# Fitting a nanobody to a plant NAC domain

How does one binding surface satisfy oily side chains, exposed backbone and charges of either sign? That is the problem posed by this site on the NAC domain of putative NAC domain-containing protein 61 from Arabidopsis thaliana, where hydrophobic strands lie among arginine, lysine and glutamate side chains. Every structure and binding effect here is computed rather than measured.

Target sequence: LSVGFRFYPTEVELLTYYLRIQLGGGNATIHSLIPILDVFSVEPTQLPNLAGERCRGDAEQWIFFVPRQEREARGGRPSRTTGSGYWKATGSPGPVFSPDNRVIGVKKTMVFYTGKAPTGRKTKWKMNEYKAVETASVSTIPKSGSSRAFDR

Starting nanobody: DVQLVESGGGLVQAGGSLRLSCAASGFTVRDYLMYWGRQAPGKGREWVSFITAGDDETAYASSVKGRFTISRDNAKNTLYLQMNNLKPEDTALYYCAKASYRYGKPLFSWGQGTQVTVSS

Here is the predicted structure of the unmutated complex.
Amino acid sequence: LSVGFRFYPTEVELLTYYLRIQLGGGNATIHSLIPILDVFSVEPTQLPNLAGERCRGDAEQWIFFVPRQEREARGGRPSRTTGSGYWKATGSPGPVFSPDNRVIGVKKTMVFYTGKAPTGRKTKWKMNEYKAVETASVSTIPKSGSSRAFDR
Amino acid sequence: DVQLVESGGGLVQAGGSLRLSCAASGFTVRDYLMYWGRQAPGKGREWVSFITAGDDETAYASSVKGRFTISRDNAKNTLYLQMNNLKPEDTALYYCAKASYRYGKPLFSWGQGTQVTVSS
């Protein structure tokens, strides 16, 4: 990919194109754009340095495919706690619509808090978690404390 | 072959309750995002509620939140919608839907729907 080209996919593109390629096993090109990372297991401040080639530095968001945690695979709740804090959902999941107004996926927004739940201090770090209509996901983390993410 | 068959609709007075069922065959409901939609006479389709694949997270349109509950029974391969405190504006054809992808494009399957009519 050429220097200076921005990678800024829409929610529809993430769900219908990129996540579909990942479900089929992915490839090196896709993983260079959207790496696989358990974003819930690392500190948010580390995410910019772990992002894909097109998202590092100048990108307005950082995007990751998020593997399904073992606990989730067995029906349990995912861990969203790091060494410094935790991610907390800001509401119920909402639908992502296709252009013809059909549900193609699910979006959930989370905010990072420092400290121990429930008394942690709210930060500017946000994550948007997007789930495909099958059991797969990808995550995005915006540079200025907002993020989009796809859950796996 | 994918099939979705809704049942449980009918005529009910305002304030009443109904439980809709959607029997699925040809696929496993746990593996897909499943949702209920509705279409009132002369209006477009609107989303009512969904339940996510695998982890059973649920969500509701604002017009029904707190009154409707989506669930599924994976052993019976069946999706449900419990509707409480029904209002005349809930009158619509209710349908369940399965979303999936084929060759990178969304593919949707619907049942024929079950009519819910709420009298005042």

Residues are numbered sequentially along each chain, not by an antibody scheme. In the starting model, the binder's framework W47 and CDR2 F50 lie around target P95, while CDR2 D55 and E57 pair with target lysines. CDR1 meets target V133 and E134, and CDR3 covers target R102 to I104. Each variant is made from and compared with the reference, the best design so far.

## The CDR2 side and the CDR3 tip

Could A53H, in CDR2, weaken the interaction with the target?

Prediction: Unlikely; it should stay similar. Binder A53 rests against target E134. The histidine variant cannot be placed reliably, so contacts do not explain the tie. The reference keeps alanine.

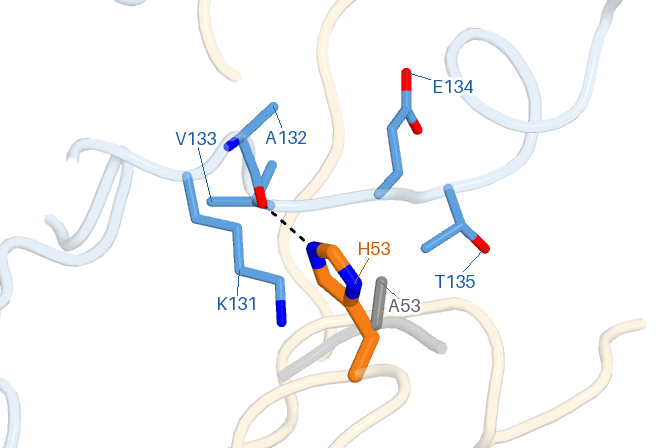
A53H beside target K131 to T135, with the old side chain gray, the new one orange and target residues blue. Throughout, dashed lines are the polar contacts of just the one model drawn; some don't hold up in repeat predictions, and the text doesn't count them.

Is F50Y+G104W an improvement over the reference for binding the target?

Prediction: No, it is a step backward. Binder F50 lies against target P93, G94, P95 and V106, while binder G104 in CDR3 only grazes target T16 and R20. The added hydroxyl or the bulky indole may fit poorly, but the new pose is uncertain and neither can be singled out.

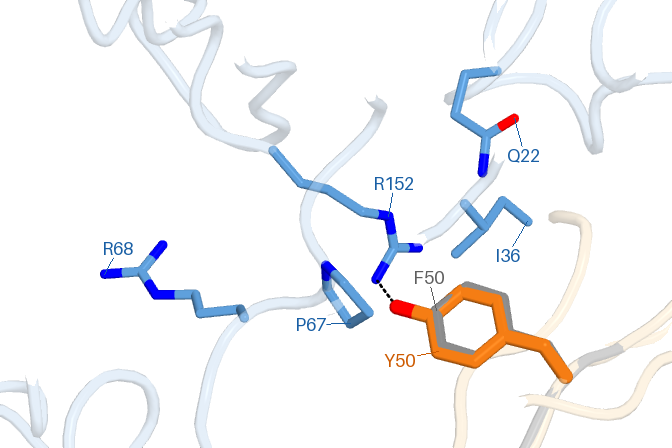
F50Y with target Q22, I36, P67, R68 and R152, the old binder laid onto the new pose.

## CDR3 and CDR1 along target R102 and V133

Which label fits F108N, in CDR3: beneficial, detrimental or neutral?

Prediction: Beneficial. The phenylalanine leans on target R102, V103 and I104. Asparagine keeps the R102 contact and hydrogen-bonds to the backbone of V103, suggesting that this spot suits a small amide better than a ring. Elsewhere, binder A59 reaches target P93 and binder K65 hydrogen-bonds to target S92, while binder W47 and T52 lose some packing. F108N is carried forward.

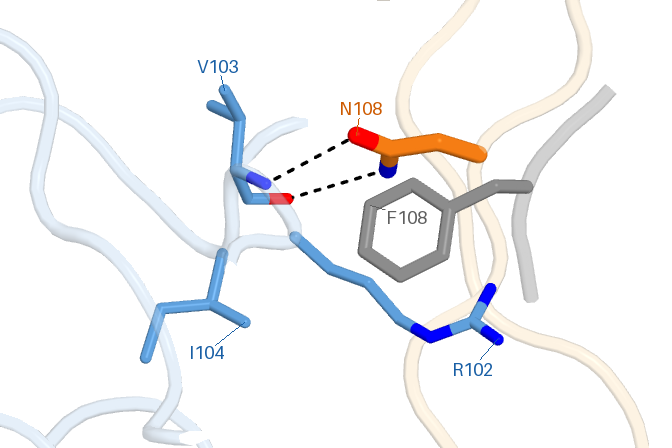
F108N with target R102, V103 and I104.

Could S100D+N108D, both in CDR3, weaken the interaction?

Prediction: Yes, it likely weakens it greatly. An acid near target R102 looks attractive, yet binder D108 touches it without a salt bridge and loses the bond to the target V103 backbone. Aspartate cannot donate a side-chain hydrogen bond as asparagine can, which may matter. Binder D100 only skims target V133, much like serine, and binder E57 loses its salt bridge to target K131. Either replacement could be responsible.

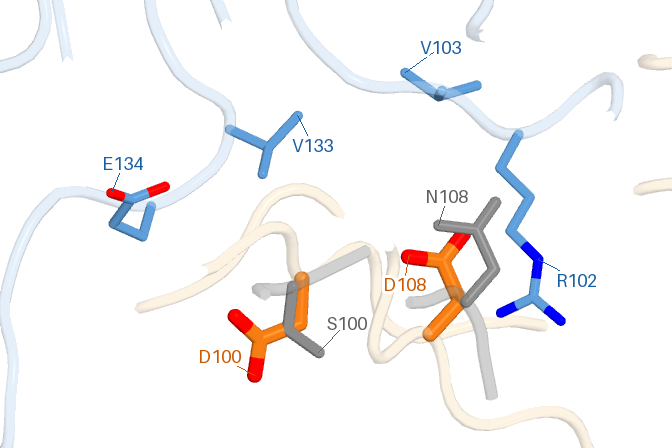
S100D+N108D with target R102, V103, V133 and E134.

Does L33W+N108W improve on the reference?

Prediction: No, it is a large step backward. Binder L33, in CDR1, sits against target V133 and shares a backbone-to-backbone hydrogen bond with it, while binder N108 bonds to the target V103 backbone. Such close approaches may leave little room for tryptophan, although no dependable model of the variant is available to check this.

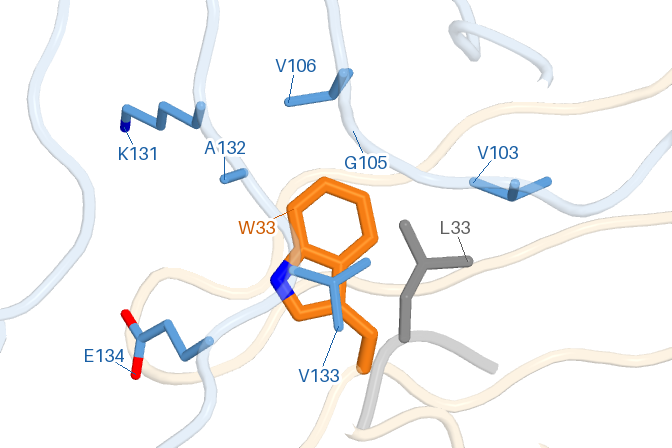
L33W with target V103, V106 and K131 to E134.

Is S100V+Y101H, in CDR3, beneficial, detrimental or neutral?

Prediction: Detrimental. The pose shifts, and binder V100 reaches target T135 and A136, where serine only brushes V133 and E134. Binder H101 keeps tyrosine's contact with target V133, trades R20 for T16 and I104, and moves its backbone bond from E134 to T135. Meanwhile, binder L33 loses its backbone bond to target V133. The new contacts apparently do not repay those lost.

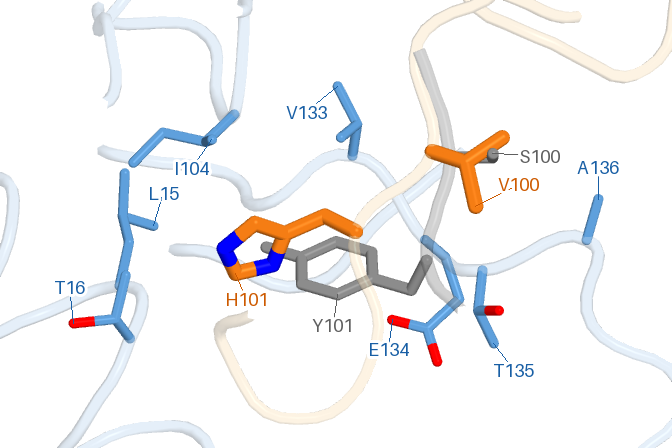
S100V+Y101H with target T16, I104 and V133 to A136, the old binder laid onto the new pose.

Could L107S, in CDR3, weaken the interaction?

Prediction: Unlikely; it should stay about the same. Leucine and serine alike make only glancing contact with target R102, so this position probably contributes little directly. The reference is unchanged.

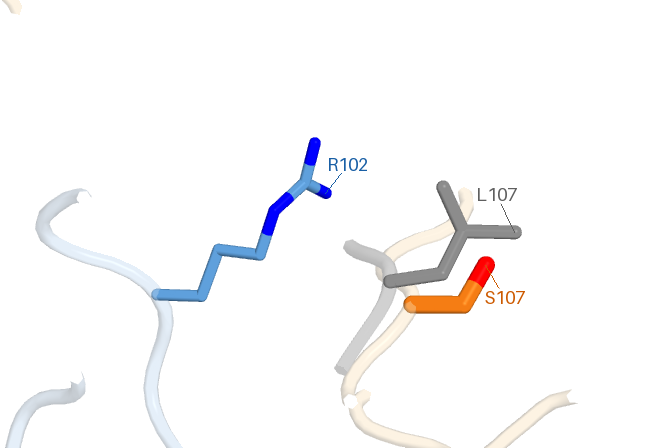
L107S beside target R102.

## Around target E134 and the neighbouring helix

Is Y32F+A53R an improvement over the reference?

Prediction: No, it falls far behind. Binder Y32 in CDR1 and A53 in CDR2 both touch target E134. Arginine could in principle pair with that glutamate, but the variant settles into no trustworthy pose. Arginine's bulk and charge, or the missing tyrosine hydroxyl, could be the cause.

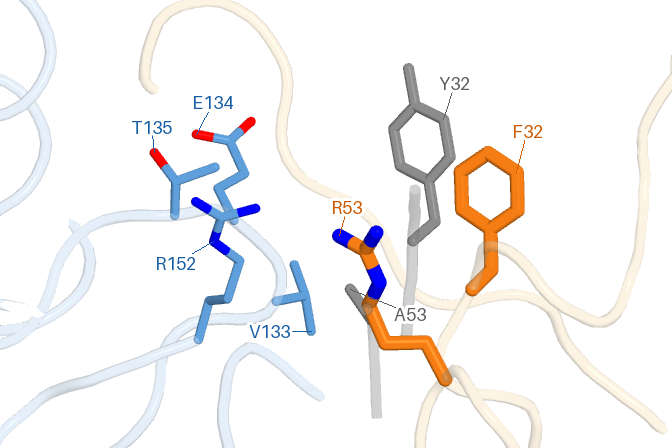
Y32F+A53R with target V133, E134, T135 and R152.

Which label fits Y101F+L107R, in CDR3: beneficial, detrimental or neutral?

Prediction: Beneficial. Binder Y101 contacts target R20 and V133, and its backbone bonds to E134. Phenylalanine gives up that bond but keeps the packing and adds target T16 and I104, so a plain ring seems to suit this space between helix and strand. Binder R107, like leucine, hardly meets target R102. This pair alone cannot divide the credit, and both replacements enter the reference.

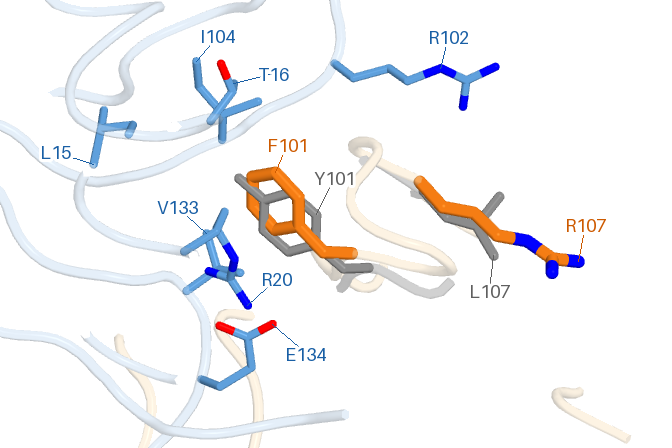
Y101F+L107R with target T16, R20, R102, I104 and V133.

Could L33F, in CDR1, weaken the interaction?

Prediction: Yes, it likely does. The ring touches target V103 and V106 as well as V133, but leucine's backbone bond to V133 disappears and the pose shifts. Binder D55 loses its salt bridge to target K131, although binder E57 gains one to target R77. As may also happen with tryptophan, extra bulk seems to push the backbones out of alignment.

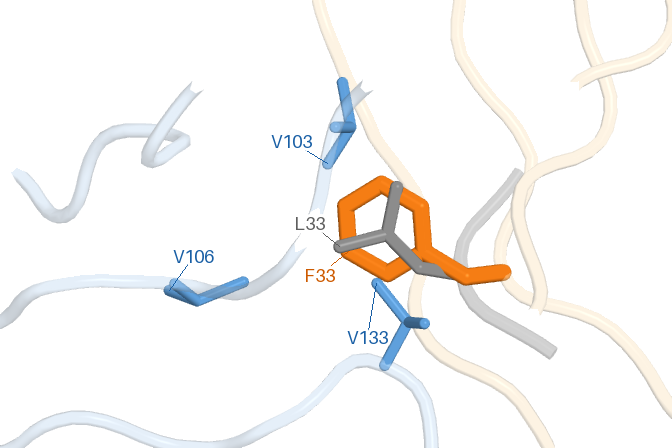
L33F with target V103, V106 and V133.

## From the interface rim into CDR3

Does V29I+R107K improve on the reference?

Prediction: Yes, it is an improvement. Binder position 29, in CDR1, has no lasting target contact as valine or isoleucine, and lysine at 107 loses even arginine's faint touch on target R102. The contacts do not explain this gain. Both replacements are carried forward.

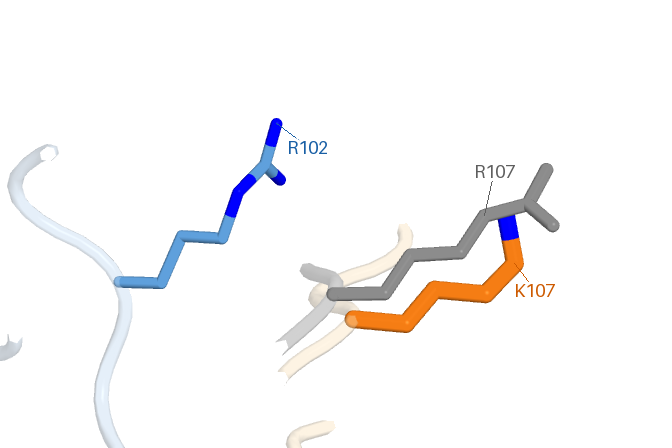
R107K beside target R102.

Is F101L+N108D beneficial, detrimental or neutral?

Prediction: Strongly detrimental. Binder L101 keeps target R20 and I104 and gains a backbone bond to E134, but loses the ring's contacts with T16 and V133. Binder D108 bonds through its own backbone to target R102, and the bond to V103 is again absent. Thinner packing and the missing amide are both plausible causes.

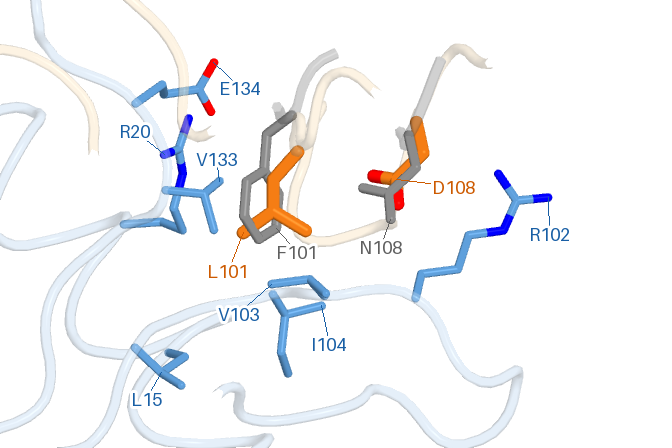
F101L+N108D with target R20, R102 to I104, V133 and E134.

Could S100E+F101L weaken the interaction?

Prediction: Yes, weaker binding is expected. Binder E100 reaches target T135, where serine merely grazes V133. Binder L101 holds target I104 and V133 and makes a backbone bond to T135, but leaves helix residues T16 and R20. Binder D31 finds target I141 and P142, yet binder L33 loses its backbone bond and Y32 and A53 leave target E134. The pair appears to exchange useful contacts for poorer ones.

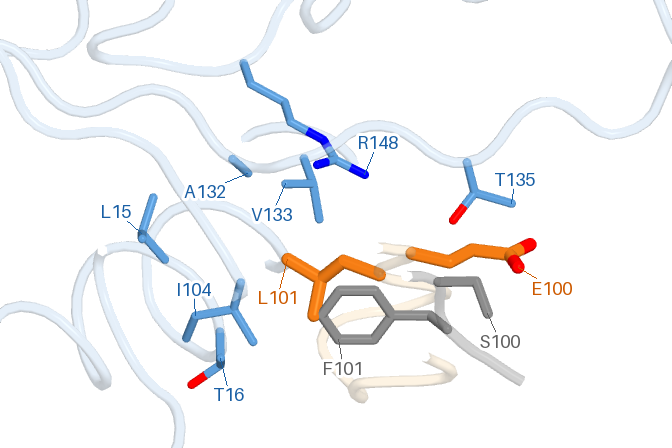
S100E+F101L with target T16, I104, V133 and T135.

## The target's lysines

Is E57N, in CDR2, an improvement over the reference?

Prediction: No, it is a large step backward. Binder E57 lies against target P93 and forms salt bridges with target K108 and K131. Asparagine is shorter and uncharged, and the variant has no reliable placement. This single replacement suggests that a carboxylate reaching those lysines helps anchor the binder.

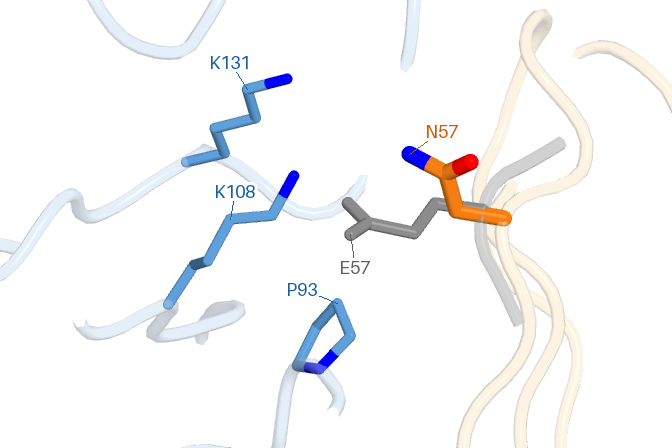
E57N with target P93, K108 and K131.

## The surface facing CDR3 and CDR1

Which label fits N108F, a return to the starting residue: beneficial, detrimental or neutral?

Prediction: Detrimental, by a wide margin. The ring still touches target R102 but cannot supply the hydrogen bond to the V103 backbone. Binder A59 and K65 also lose target P93 and S92, despite new contacts elsewhere. With the exchange isolated in both directions, the predictions clearly favor asparagine.

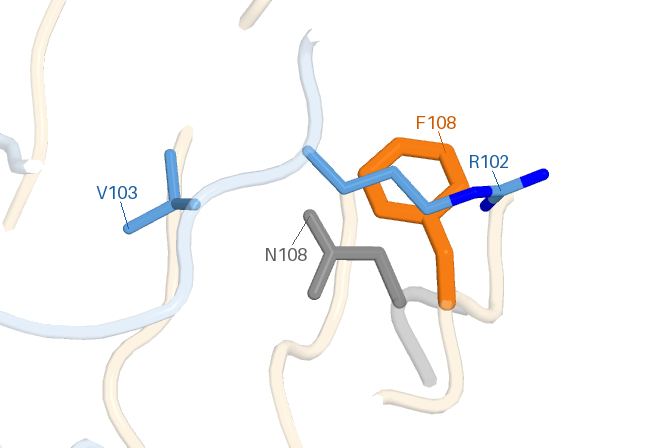
N108F with target R102 and V103.

Could D31K+S100R weaken the interaction?

Prediction: Yes, likely by a great deal. Binder D31 in CDR1 and S100 in CDR3 only skirt target V133, with D31 also near E134. The variant's pose is too uncertain to interpret. Long, positive side chains may crowd this edge or be repelled by the site's basic residues.

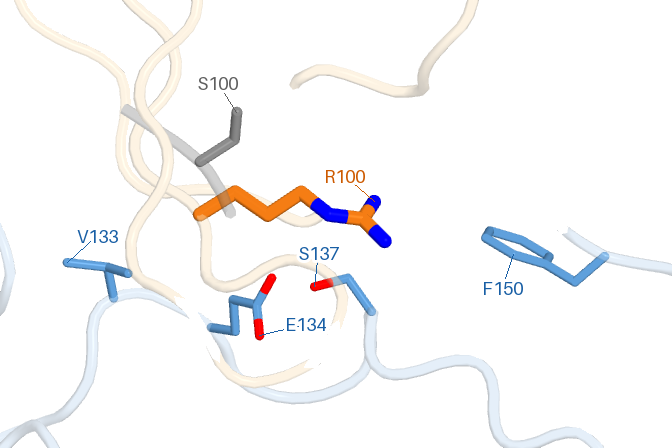
S100R with target V133, E134, S137 and F150.

Does F101Y improve on the reference?

Prediction: No, it is a step backward. Tyrosine keeps target T16, R20 and V133, replaces packing against I104 with a hydrogen bond to its backbone, and bonds through its own backbone to E134. Binder E57 loses contact with target P93. The new bonds may not repay the cost of taking a hydroxyl out of water, and the result supports a role for phenylalanine in the earlier paired gain.

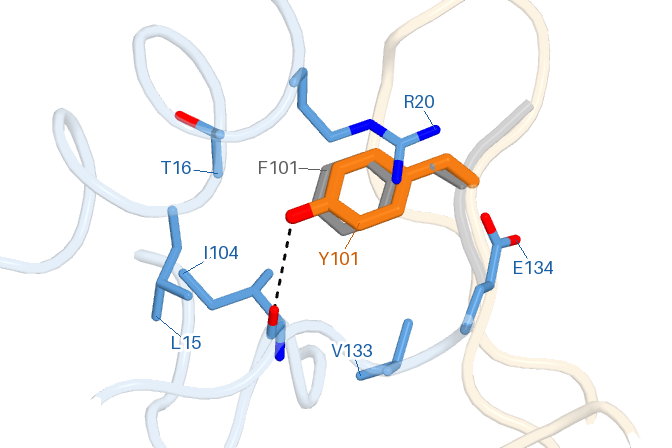
F101Y with target T16, R20, I104, V133 and E134.

## The whole interface

The best design carries V29I+Y101F+L107K+F108N. It is predicted to bind far better than the start, with moderate confidence in its modelled interface.

Final sequence: DVQLVESGGGLVQAGGSLRLSCAASGFTIRDYLMYWGRQAPGKGREWVSFITAGDDETAYASSVKGRFTISRDNAKNTLYLQMNNLKPEDTALYYCAKASFRYGKPKNSWGQGTQVTVSS

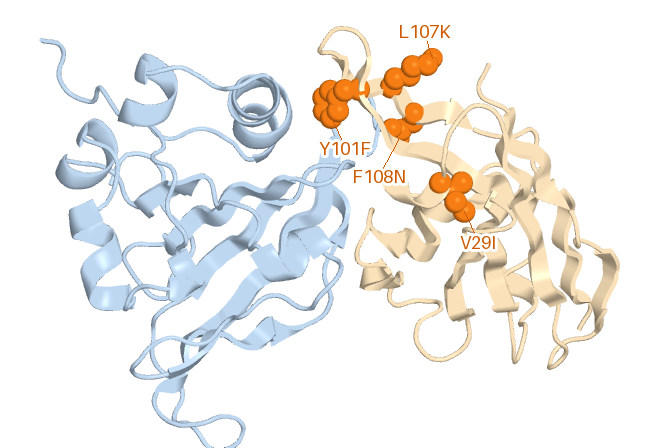
The final complex, with the target pale blue, the binder pale orange and side chains that differ from the start as orange spheres.

What does this target want from a binder? The predictions favor phenylalanine at binder 101, against target T16, R20, I104 and V133, and asparagine at binder 108, bonding to the target V103 backbone. They favor glutamate at binder 57 for target K108 and K131, and leucine at binder 33, preserving the backbone bond with target V133. Binder W47 and F50 supply aromatic packing around target P95, though neither is tested alone. Binder I29 and K107 are favored as a pair, for no evident contact reason.

The predictions disfavor aromatic bulk at binder 33 or 108, a ring hydroxyl at 101 and a short, neutral amide at 57. Aspartate at 108, leucine or histidine at 101 and replacements of S100 also fare poorly, but only in paired variants, so those warnings are less certain.